# Reading mutations in a minibinder for a DUF3108 protein

The target is a DUF3108 domain-containing protein from Flavobacteriaceae.

Target sequence: MNKILSLLILLLLSQQTYAQTCEEISPYKEGMTLEYTNYNKKGKERSVESHAIQSVANEDGNLTIHIKSIEDKDAKEYILKCINGDFYVDMSNYTALQNKDNTNAFKVKATGDFLEFPDNMEVGTVLKDGNIDLAIGDETSAASIATMRVLNRKILAIDALTTKAGTFDGYKVSFDYVFSMGIIKFRGSGIEWYVKGIGIVKSENYNKKGKLRSSRVLTKITNN

Starting minibinder: MDKKAAAKVLFIVLLYMFGDAKEQLKELEEIEKKLEGEDEEQLKIVRLQIKYFKEYIEEEEAK

Here is the predicted structure of the unmutated complex.
Amino acid sequence: MNKILSLLILLLLSQQTYAQTCEEISPYKEGMTLEYTNYNKKGKERSVESHAIQSVANEDGNLTIHIKSIEDKDAKEYILKCINGDFYVDMSNYTALQNKDNTNAFKVKATGDFLEFPDNMEVGTVLKDGNIDLAIGDETSAASIATMRVLNRKILAIDALTTKAGTFDGYKVSFDYVFSMGIIKFRGSGIEWYVKGIGIVKSENYNKKGKLRSSRVLTKITNN
Amino acid sequence: MDKKAAAKVLFIVLLYMFGDAKEQLKELEEIEKKLEGEDEEQLKIVRLQIKYFKEYIEEEEAK
Repeated sequence: MNKILSLLILLLLSQQTYAQTCEEISPYKEGMTLEYTNYNKKGKERSVESHAIQSVANEDGNLTIHIKSIEDKDAKEYILKCINGDFYVDMSNYTALQNKDNTNAFKVKATGDFLEFPDNMEVGTVLKDGNIDLAIGDETSAASIATMRVLNRKILAIDALTTKAGTFDGYKVSFDYVFSMGIIKFRGSGIEWYVKGIGIVKSENYNKKGKLRSSRVLTKITNN
Repeated sequence: MDKKAAAKVLFIVLLYMFGDAKEQLKELEEIEKKLEGEDEEQLKIVRLQIKYFKEYIEEEEAK
């Protein structure tokens, strides 16, 4: 009896020691920066985004990662979360810049879901939909101007991905999107390469006819 | 809220999210045709976006 109980305890302990924690999979630390390069449909560089890790809050091994990104003069702030190895990407990362300098009279605010990337995914795994609302105004009088839905999210493949920033094992995720302005709707699809603990390392945006609109790639990581 | 400023912000959002101004213009022009005689307020919004995309494309091609 005691030997069986001891073996069961060892098995339970070994499973705990083999479970991936957020601290084991996420490289993010305060002062770290990531550069993303945006390309047009012909592969020509359009712009560069600088994503600076502002803080990494750790609560019992769960991480909340605060990021400030700058593209040209436009800034936005967003959050990544890791909870028991599950990764959550703030959908404001897909939308218009927010937190504009107050000298410009109004602000764009994006509110809505986090997109979930579970710790254990396989080819064919279906992921939860996401929705985000875009509003414009101030704290007392904000008006919704658009919504974006991300749906039909699915793992297509697990691919090795090489960029100027390194080589990654990525989960290739397909999805559809609908951008709505009142009754007016714009449809398309995308492919994203999710990397455990980092988030989206590469993305491609396609129109409703399946033609490439643009792409975005992690091209540099700097540890400051 | 200045309606013109809000329309400019919406233009920037559409341009960033869709990344191909000429294609976006074509989609807007298709929507304009479907809305004619239907919803005057929505048609006004679409026509303003069409104007902004045309101006943007002209400016980019002049570079």

Every structure and outcome here is computed, and none has been checked by experiment.

## Trial 1: V9L

The starting design is the first parent sequence. In its helix 1, Val9 rests against target Val108 and Ile136. What does a longer leucine do here?

Result: The modelled interaction gets weaker, so valine stays. Leucine touches target Phe106 and Ile136 but loses Val108, which may account for the setback.

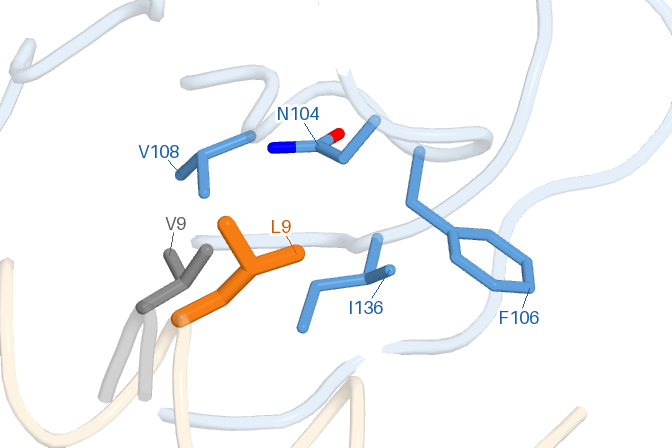
V9L, with the old side chain gray, the new one orange, and target residues including Phe106, Val108 and Ile136 blue. Dashes in these pictures mark polar contacts in a single prediction; the text follows the consensus of the predictions, so the two can differ.

## Trial 2: M1L/M17I

Binder Met1 touches target Phe106 and Ile136. Met17, in helix 1, meets target Thr95, Met148 and Phe179 and has a backbone hydrogen bond with Asn205. How do branched side chains compare?

Result: The pair is predicted to boost binding and enters the parent sequence. Leu1 touches target Ile136 and Ala143, while Ile17 keeps Phe179 and the Asn205 bond. Binder Val9, Val13 and Tyr16 also gain contacts, suggesting that helix 1 sits better, though neither mutation can be credited alone.

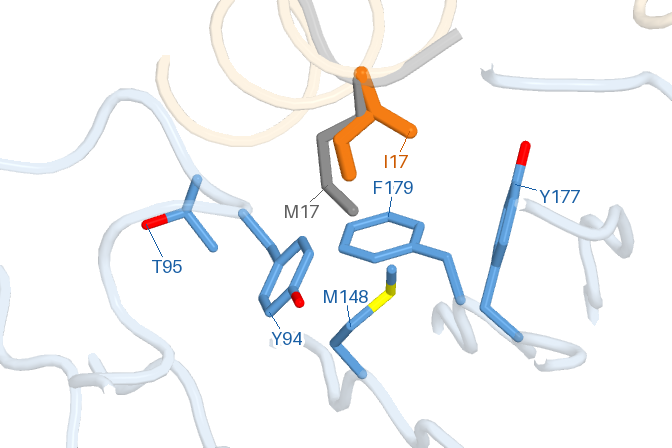
M17I near target Thr95, Met148 and Phe179.

## Trial 3: L14Q

Leu14, in binder helix 1, lies against target Phe179, Met181 and Phe186. What happens when polar glutamine faces this hydrophobic group?

Result: The calculation favors L14Q, and it is carried forward. Gln14 keeps only Phe179, so its own contacts do not explain the outcome. The benefit may be indirect: binder Tyr16 now lies against target Glu49, and binder Phe18 gains a backbone hydrogen bond with target Ser214.

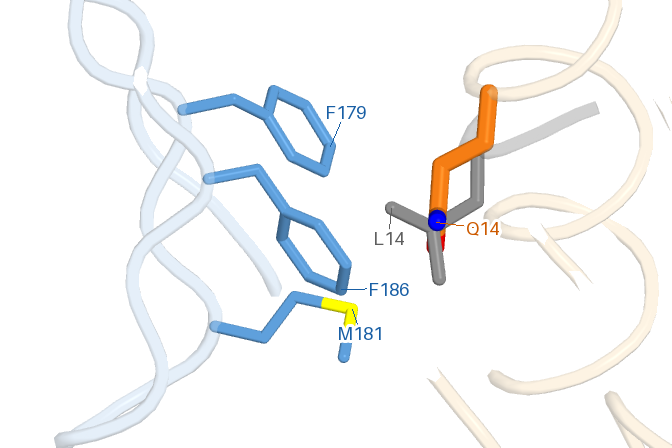
L14Q beside target Phe179, Met181 and Phe186.

## Trial 4: Y16K

Tyr16, in binder helix 1, hydrogen-bonds to target Glu49 and Lys76 and leans on Arg216. How does lysine fare among these mixed charges?

Result: Predicted binding is about the same, and tyrosine stays. Lys16 forms a salt bridge with target Glu71 and touches Ala96, apparently trading one set of polar contacts for another of similar value.

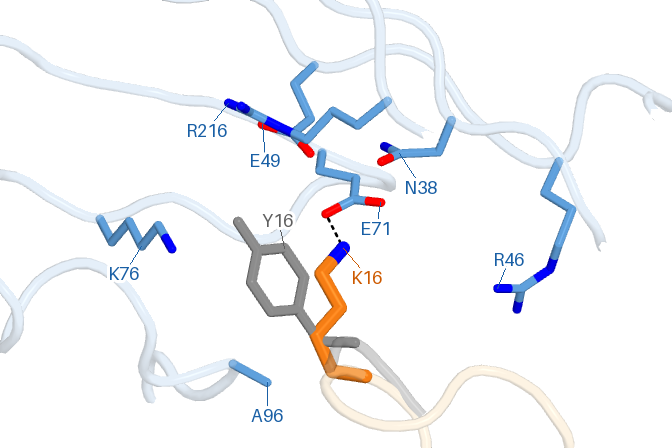
Y16K among target Glu49, Glu71, Lys76 and Arg216.

## Trial 5: L28E

From helix 2, binder Leu28 only grazes target Met181 and Phe186. Does a negative charge here matter?

Result: The modelled interaction holds steady, and the parent sequence is unchanged. Glu28 makes the same glancing contacts, probably leaving its charge exposed enough to be tolerated.

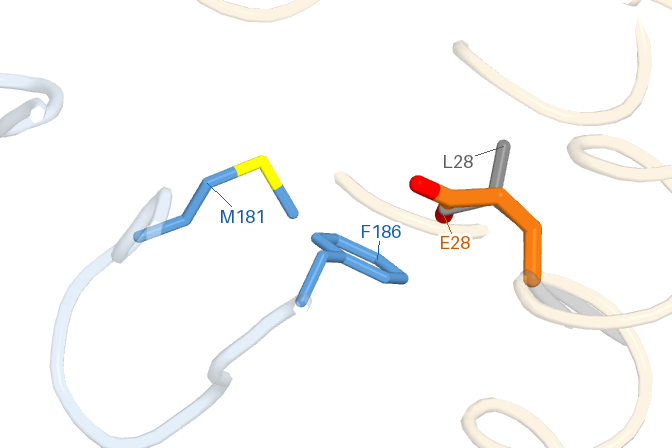
L28E near target Met181 and Phe186.

## Trial 6: V9Y

Binder Val9 now sits among target Phe106, Val108, Ile136 and Ile145. What does a large aromatic ring change?

Result: The calculation has no clear preference, so valine remains. Tyr9 touches target Val108, Leu134 and Ile145 and hydrogen-bonds to the backbone of Thr95. Size alone therefore seems not to have been leucine's problem, and keeping Val108 may matter more.

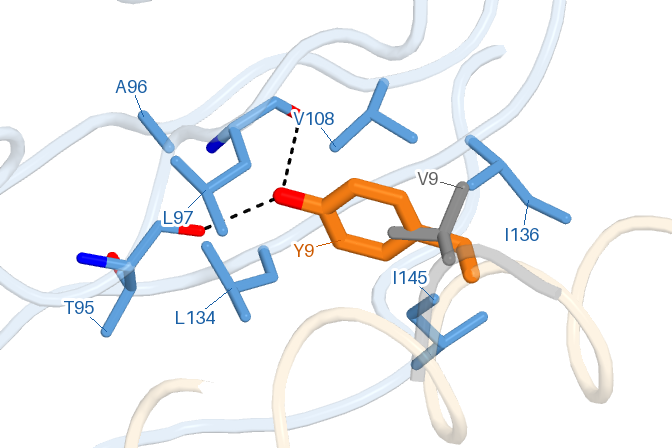
V9Y with target Thr95, Val108, Leu134 and Ile145.

## Trial 7: G19P/E27I

Gly19, in the loop after binder helix 1, brushes target Arg46, Arg213 and Ser214. Glu27, in helix 2, rests on target Phe186. What follows from a rigid proline and a nonpolar isoleucine?

Result: This is a predicted loss, and both mutations are dropped. Ile27 still meets Phe186 and Pro19 hardly engages the target, while binder Tyr16 loses its hydrogen bond to target Lys76. Proline may distort the end of helix 1, but its effect is not isolated.

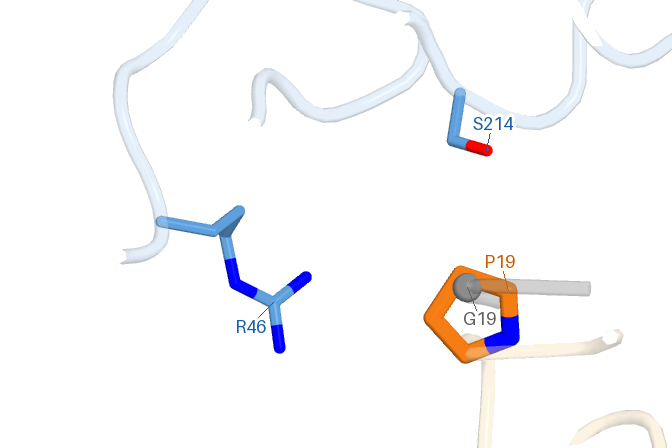
G19P near target Arg46 and Ser214.

## Trial 8: F18Q/G19N

At the end of helix 1, binder Phe18 nestles against target Tyr177, Phe179, Phe186 and Arg213, while Gly19 makes only light contact. How do amide side chains do in both places?

Result: They are predicted to destabilize the complex and are not kept. Gln18 hydrogen-bonds to target Arg213, and Asn19 touches target Ser214. The lost aromatic packing is a plausible cause, as is the loss of glycine's backbone freedom.

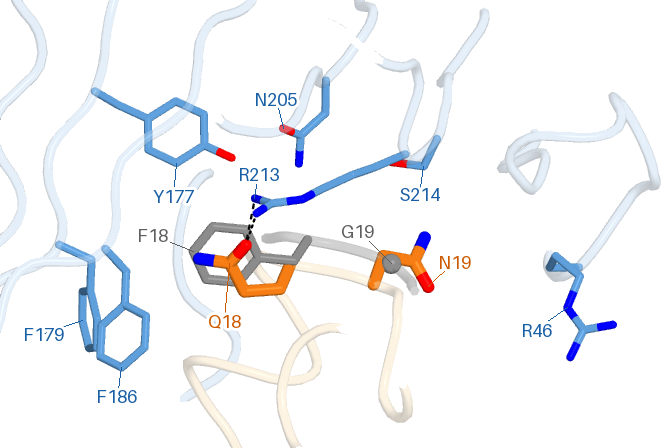
F18Q/G19N with target Tyr177, Phe179, Phe186, Arg213 and Ser214.

## Trial 9: I31A

Ile31, in binder helix 2, contacts target Ile184 and Phe186. What is the effect of trimming it to alanine?

Result: The modelled interaction gets stronger, and I31A joins the parent sequence. Ala31 retains only Ile184, but binder Glu27 gains a salt bridge with target Lys208, and binder Glu23 settles against target Asn207. Less bulk may let helix 2 lie more comfortably.

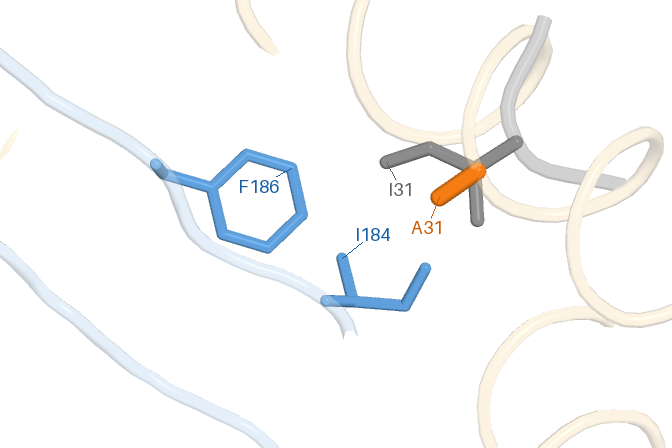
I31A beside target Ile184 and Phe186.

## Trial 10: A21P/L35F

Binder Ala21, at the start of helix 2, has no lasting contact with the target. Further along, Leu35 touches target Ile183 and Ile184. How do proline and phenylalanine compare?

Result: The pair brings a predicted gain and is carried forward. Phe35 covers the same isoleucines, and Pro21 stays off the interface. Binder Tyr16 and Phe18 gain backbone hydrogen bonds with target Arg216 and Ser214, though Phe18 loses target Phe186 and Asn205. Proline often suits a helix's first turn and a ring offers more surface, so either could contribute.

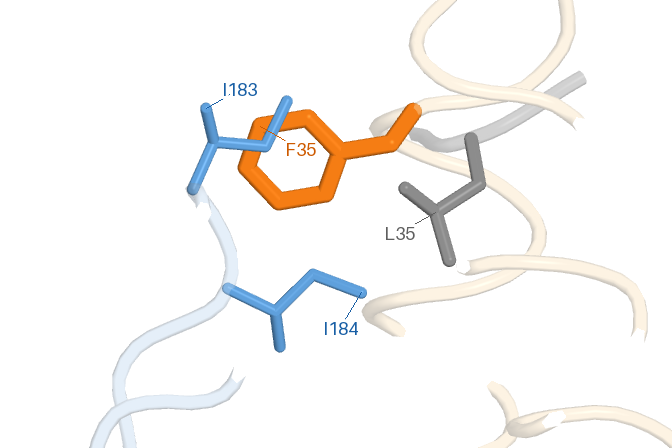
L35F against target Ile183 and Ile184.

## Trial 11: F18L/G19Q

Binder Phe18 now touches target Tyr177, Phe179 and Arg213, with Gly19 still skimming the surface. What do leucine and glutamine do here?

Result: The calculation disfavors the pair, so the parent sequence stands. Leu18 keeps Tyr177 and Arg213 but not Phe179, and Gln19 hydrogen-bonds to target Asn38. Binder Tyr16 loses its bonds to target Glu49 and Arg216, suggesting a local rearrangement that either mutation could cause.

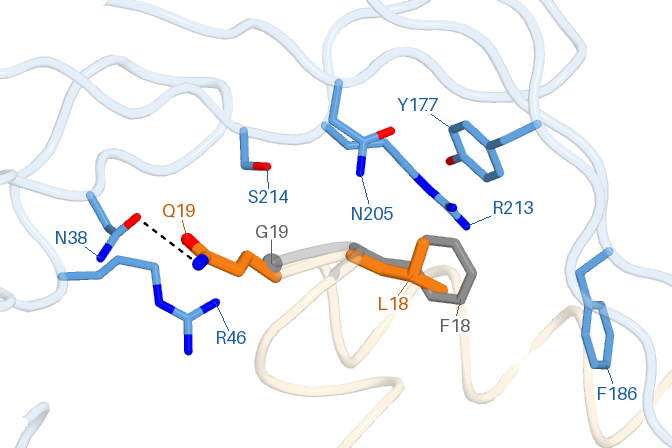
F18L/G19Q with target Asn38, Tyr177, Arg213 and Ser214.

## Trial 12: Y16K/F18Y

Binder Tyr16 engages target Glu49, Lys76 and Arg216, and binder Phe18 meets target Tyr177, Phe179 and Arg213. What if the first becomes lysine and the second gains a hydroxyl?

Result: Predicted binding hardly moves, and neither mutation is kept. Lys16 forms salt bridges with target Glu71 and Asp74. Tyr18 keeps the same partners as Leu18 did, so losing target Phe179 may not by itself explain the previous trial.

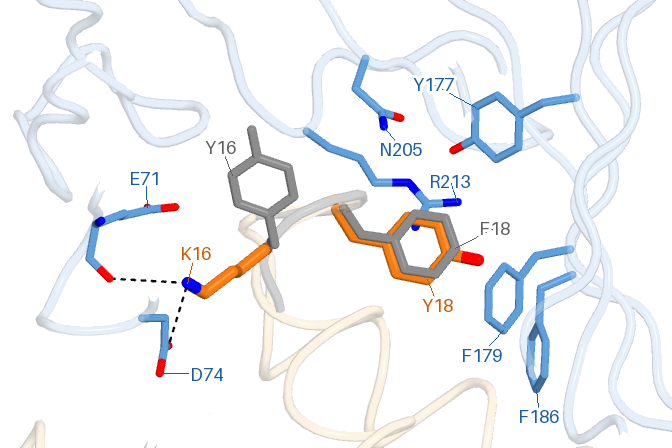
Y16K/F18Y with target Glu71, Asp74, Tyr177 and Arg213.

## Trial 13: G19Q/D20Y

Next to the lightly engaged Gly19, binder loop residue Asp20 forms a salt bridge with target Lys41 and touches Arg213. How does the loop respond to larger, neutral side chains?

Result: The modelled interaction gets much weaker, and the pair is discarded. Gln19 has a backbone hydrogen bond with target Arg46, and Tyr20 bonds to the backbones of target Lys41 and Arg213. The salt bridge is gone, and binder Tyr16 again loses bonds. Removing the charge may compound the cost of replacing glycine.

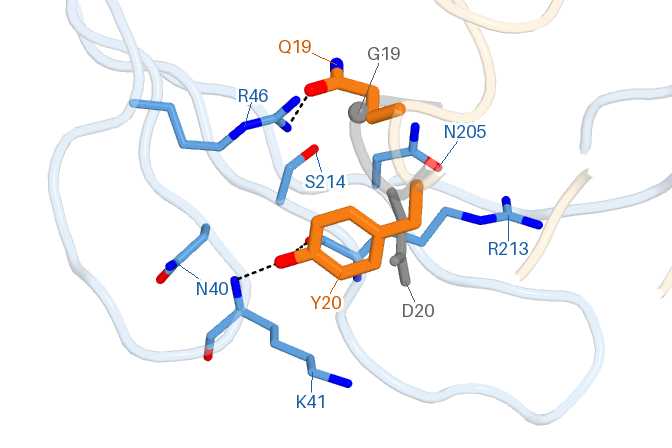
G19Q/D20Y near target Lys41, Arg46 and Arg213.

## Trial 14: E27Y

Binder Glu27 lies against target Phe186. Does placing a ring there make a difference?

Result: The calculation rates the two about equally, so glutamate stays. Tyr27 touches target Phe186 and Lys208, which suggests that this position accepts quite different chemistries.

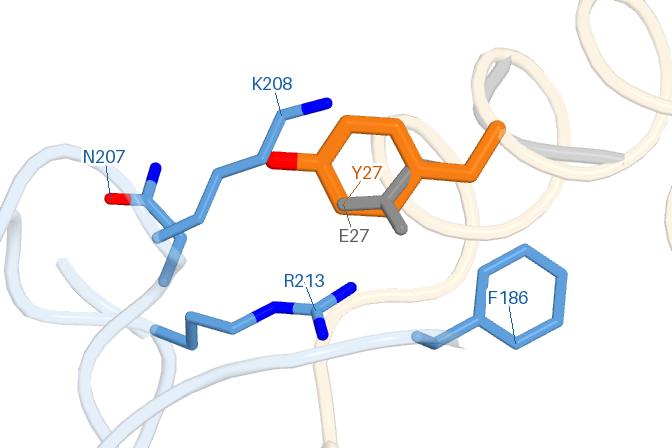
E27Y beside target Phe186 and Lys208.

## Trial 15: V9I

Binder Val9 still contacts target Phe106, Val108, Ile136 and Ile145. What does isoleucine's extra carbon do?

Result: Predicted binding stays level, and valine is retained. Ile9 gives up Ile136 but keeps the others. Like tyrosine and unlike leucine, it holds target Val108, consistent with that contact mattering.

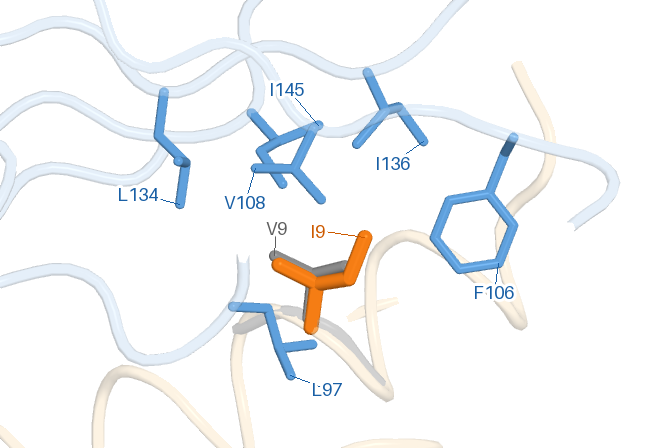
V9I among target Phe106, Val108, Ile136 and Ile145.

## Trial 16: Y56V

Tyr56, in binder helix 3, only just reaches target Arg46. What happens with valine in its place?

Result: Y56V is predicted to diminish binding and is left out. Val56 has no persistent target contact, and binder Tyr16 loses packing against target Glu49 and Arg216. So faint an original contact explains little. Valine, a poor helix former, may instead alter the binder's own structure.

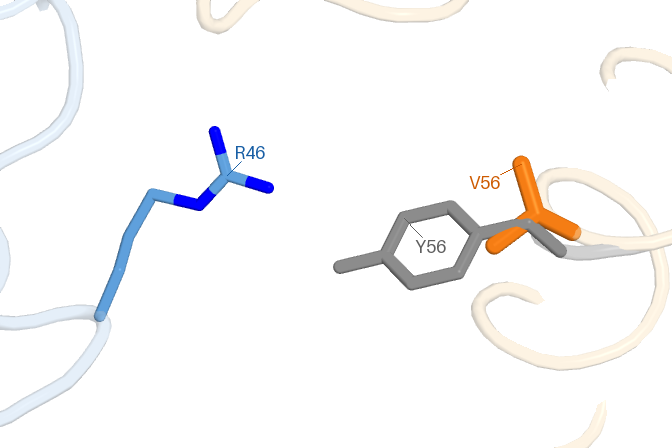
Y56V near target Arg46.

## Trial 17: E23Y/Q49F

Glu23, in binder helix 2, hydrogen-bonds to target Asn207 and forms a salt bridge with Arg213. Gln49, in helix 3, touches target Met181. How do aromatic replacements fare?

Result: The predicted loss is large, and the parent sequence stays. Both rings touch the same partners, but Tyr23 makes neither polar interaction, and binder Val9, Leu10 and Tyr16 lose some packing. The missing salt bridge is a likely contributor, although Q49F may share the responsibility.

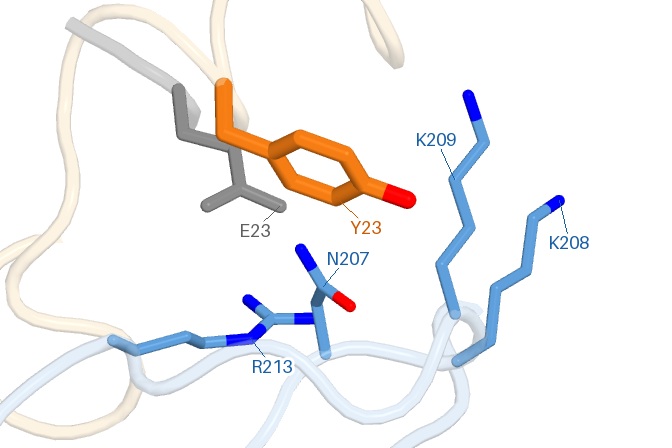
E23Y beside target Asn207 and Arg213.

## The resulting design

The best design in the series carries M1L/L14Q/M17I/A21P/I31A/L35F. Its modelled interaction is far stronger than the starting design's, and its interface is predicted with confidence.

Final sequence: LDKKAAAKVLFIVQLYIFGDPKEQLKELEEAEKKFEGEDEEQLKIVRLQIKYFKEYIEEEEAK

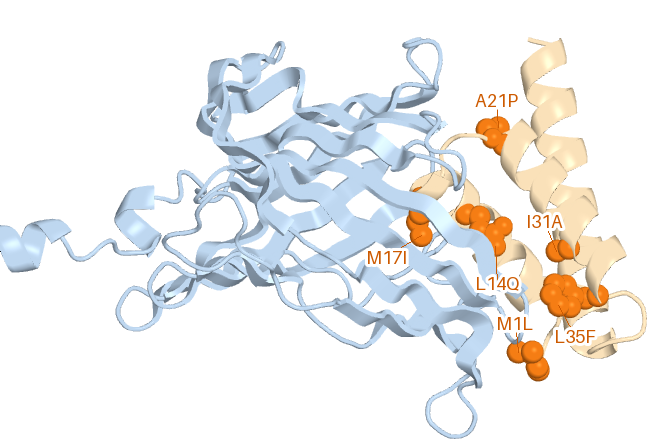
The final complex, with the target pale blue, the binder pale orange and the side chains that differ from the start as orange spheres.

## What this target wants from a binder

The predictions favor a largely hydrophobic face on helix 1, laid against the target's strands. Binder Val9, Leu10, Val13, Ile17 and Phe18 together cover target Val108, Leu134, Ile145, Tyr177 and Phe179. Position 9 accepts valine, isoleucine or tyrosine, all of which reach Val108, while leucine is disfavored. Glutamine is preferred to leucine at 14, position 16 takes tyrosine or lysine to meet charged target residues, and an aromatic ring appears safest at 18.

On helix 2, the favored designs place a small alanine at 31 against target Ile184 and combine Phe35 with Pro21. Positions 27 and 28 tolerate the single mutations tried.

The calculations also favor keeping binder Asp20 and Glu23 acidic, opposite target Lys41 and Arg213, and keeping glycine at 19. Every variant replacing one of these is a predicted loss, though each carries a second mutation. Valine at 56 is disfavored too, so a residue with little target contact is not necessarily free to change.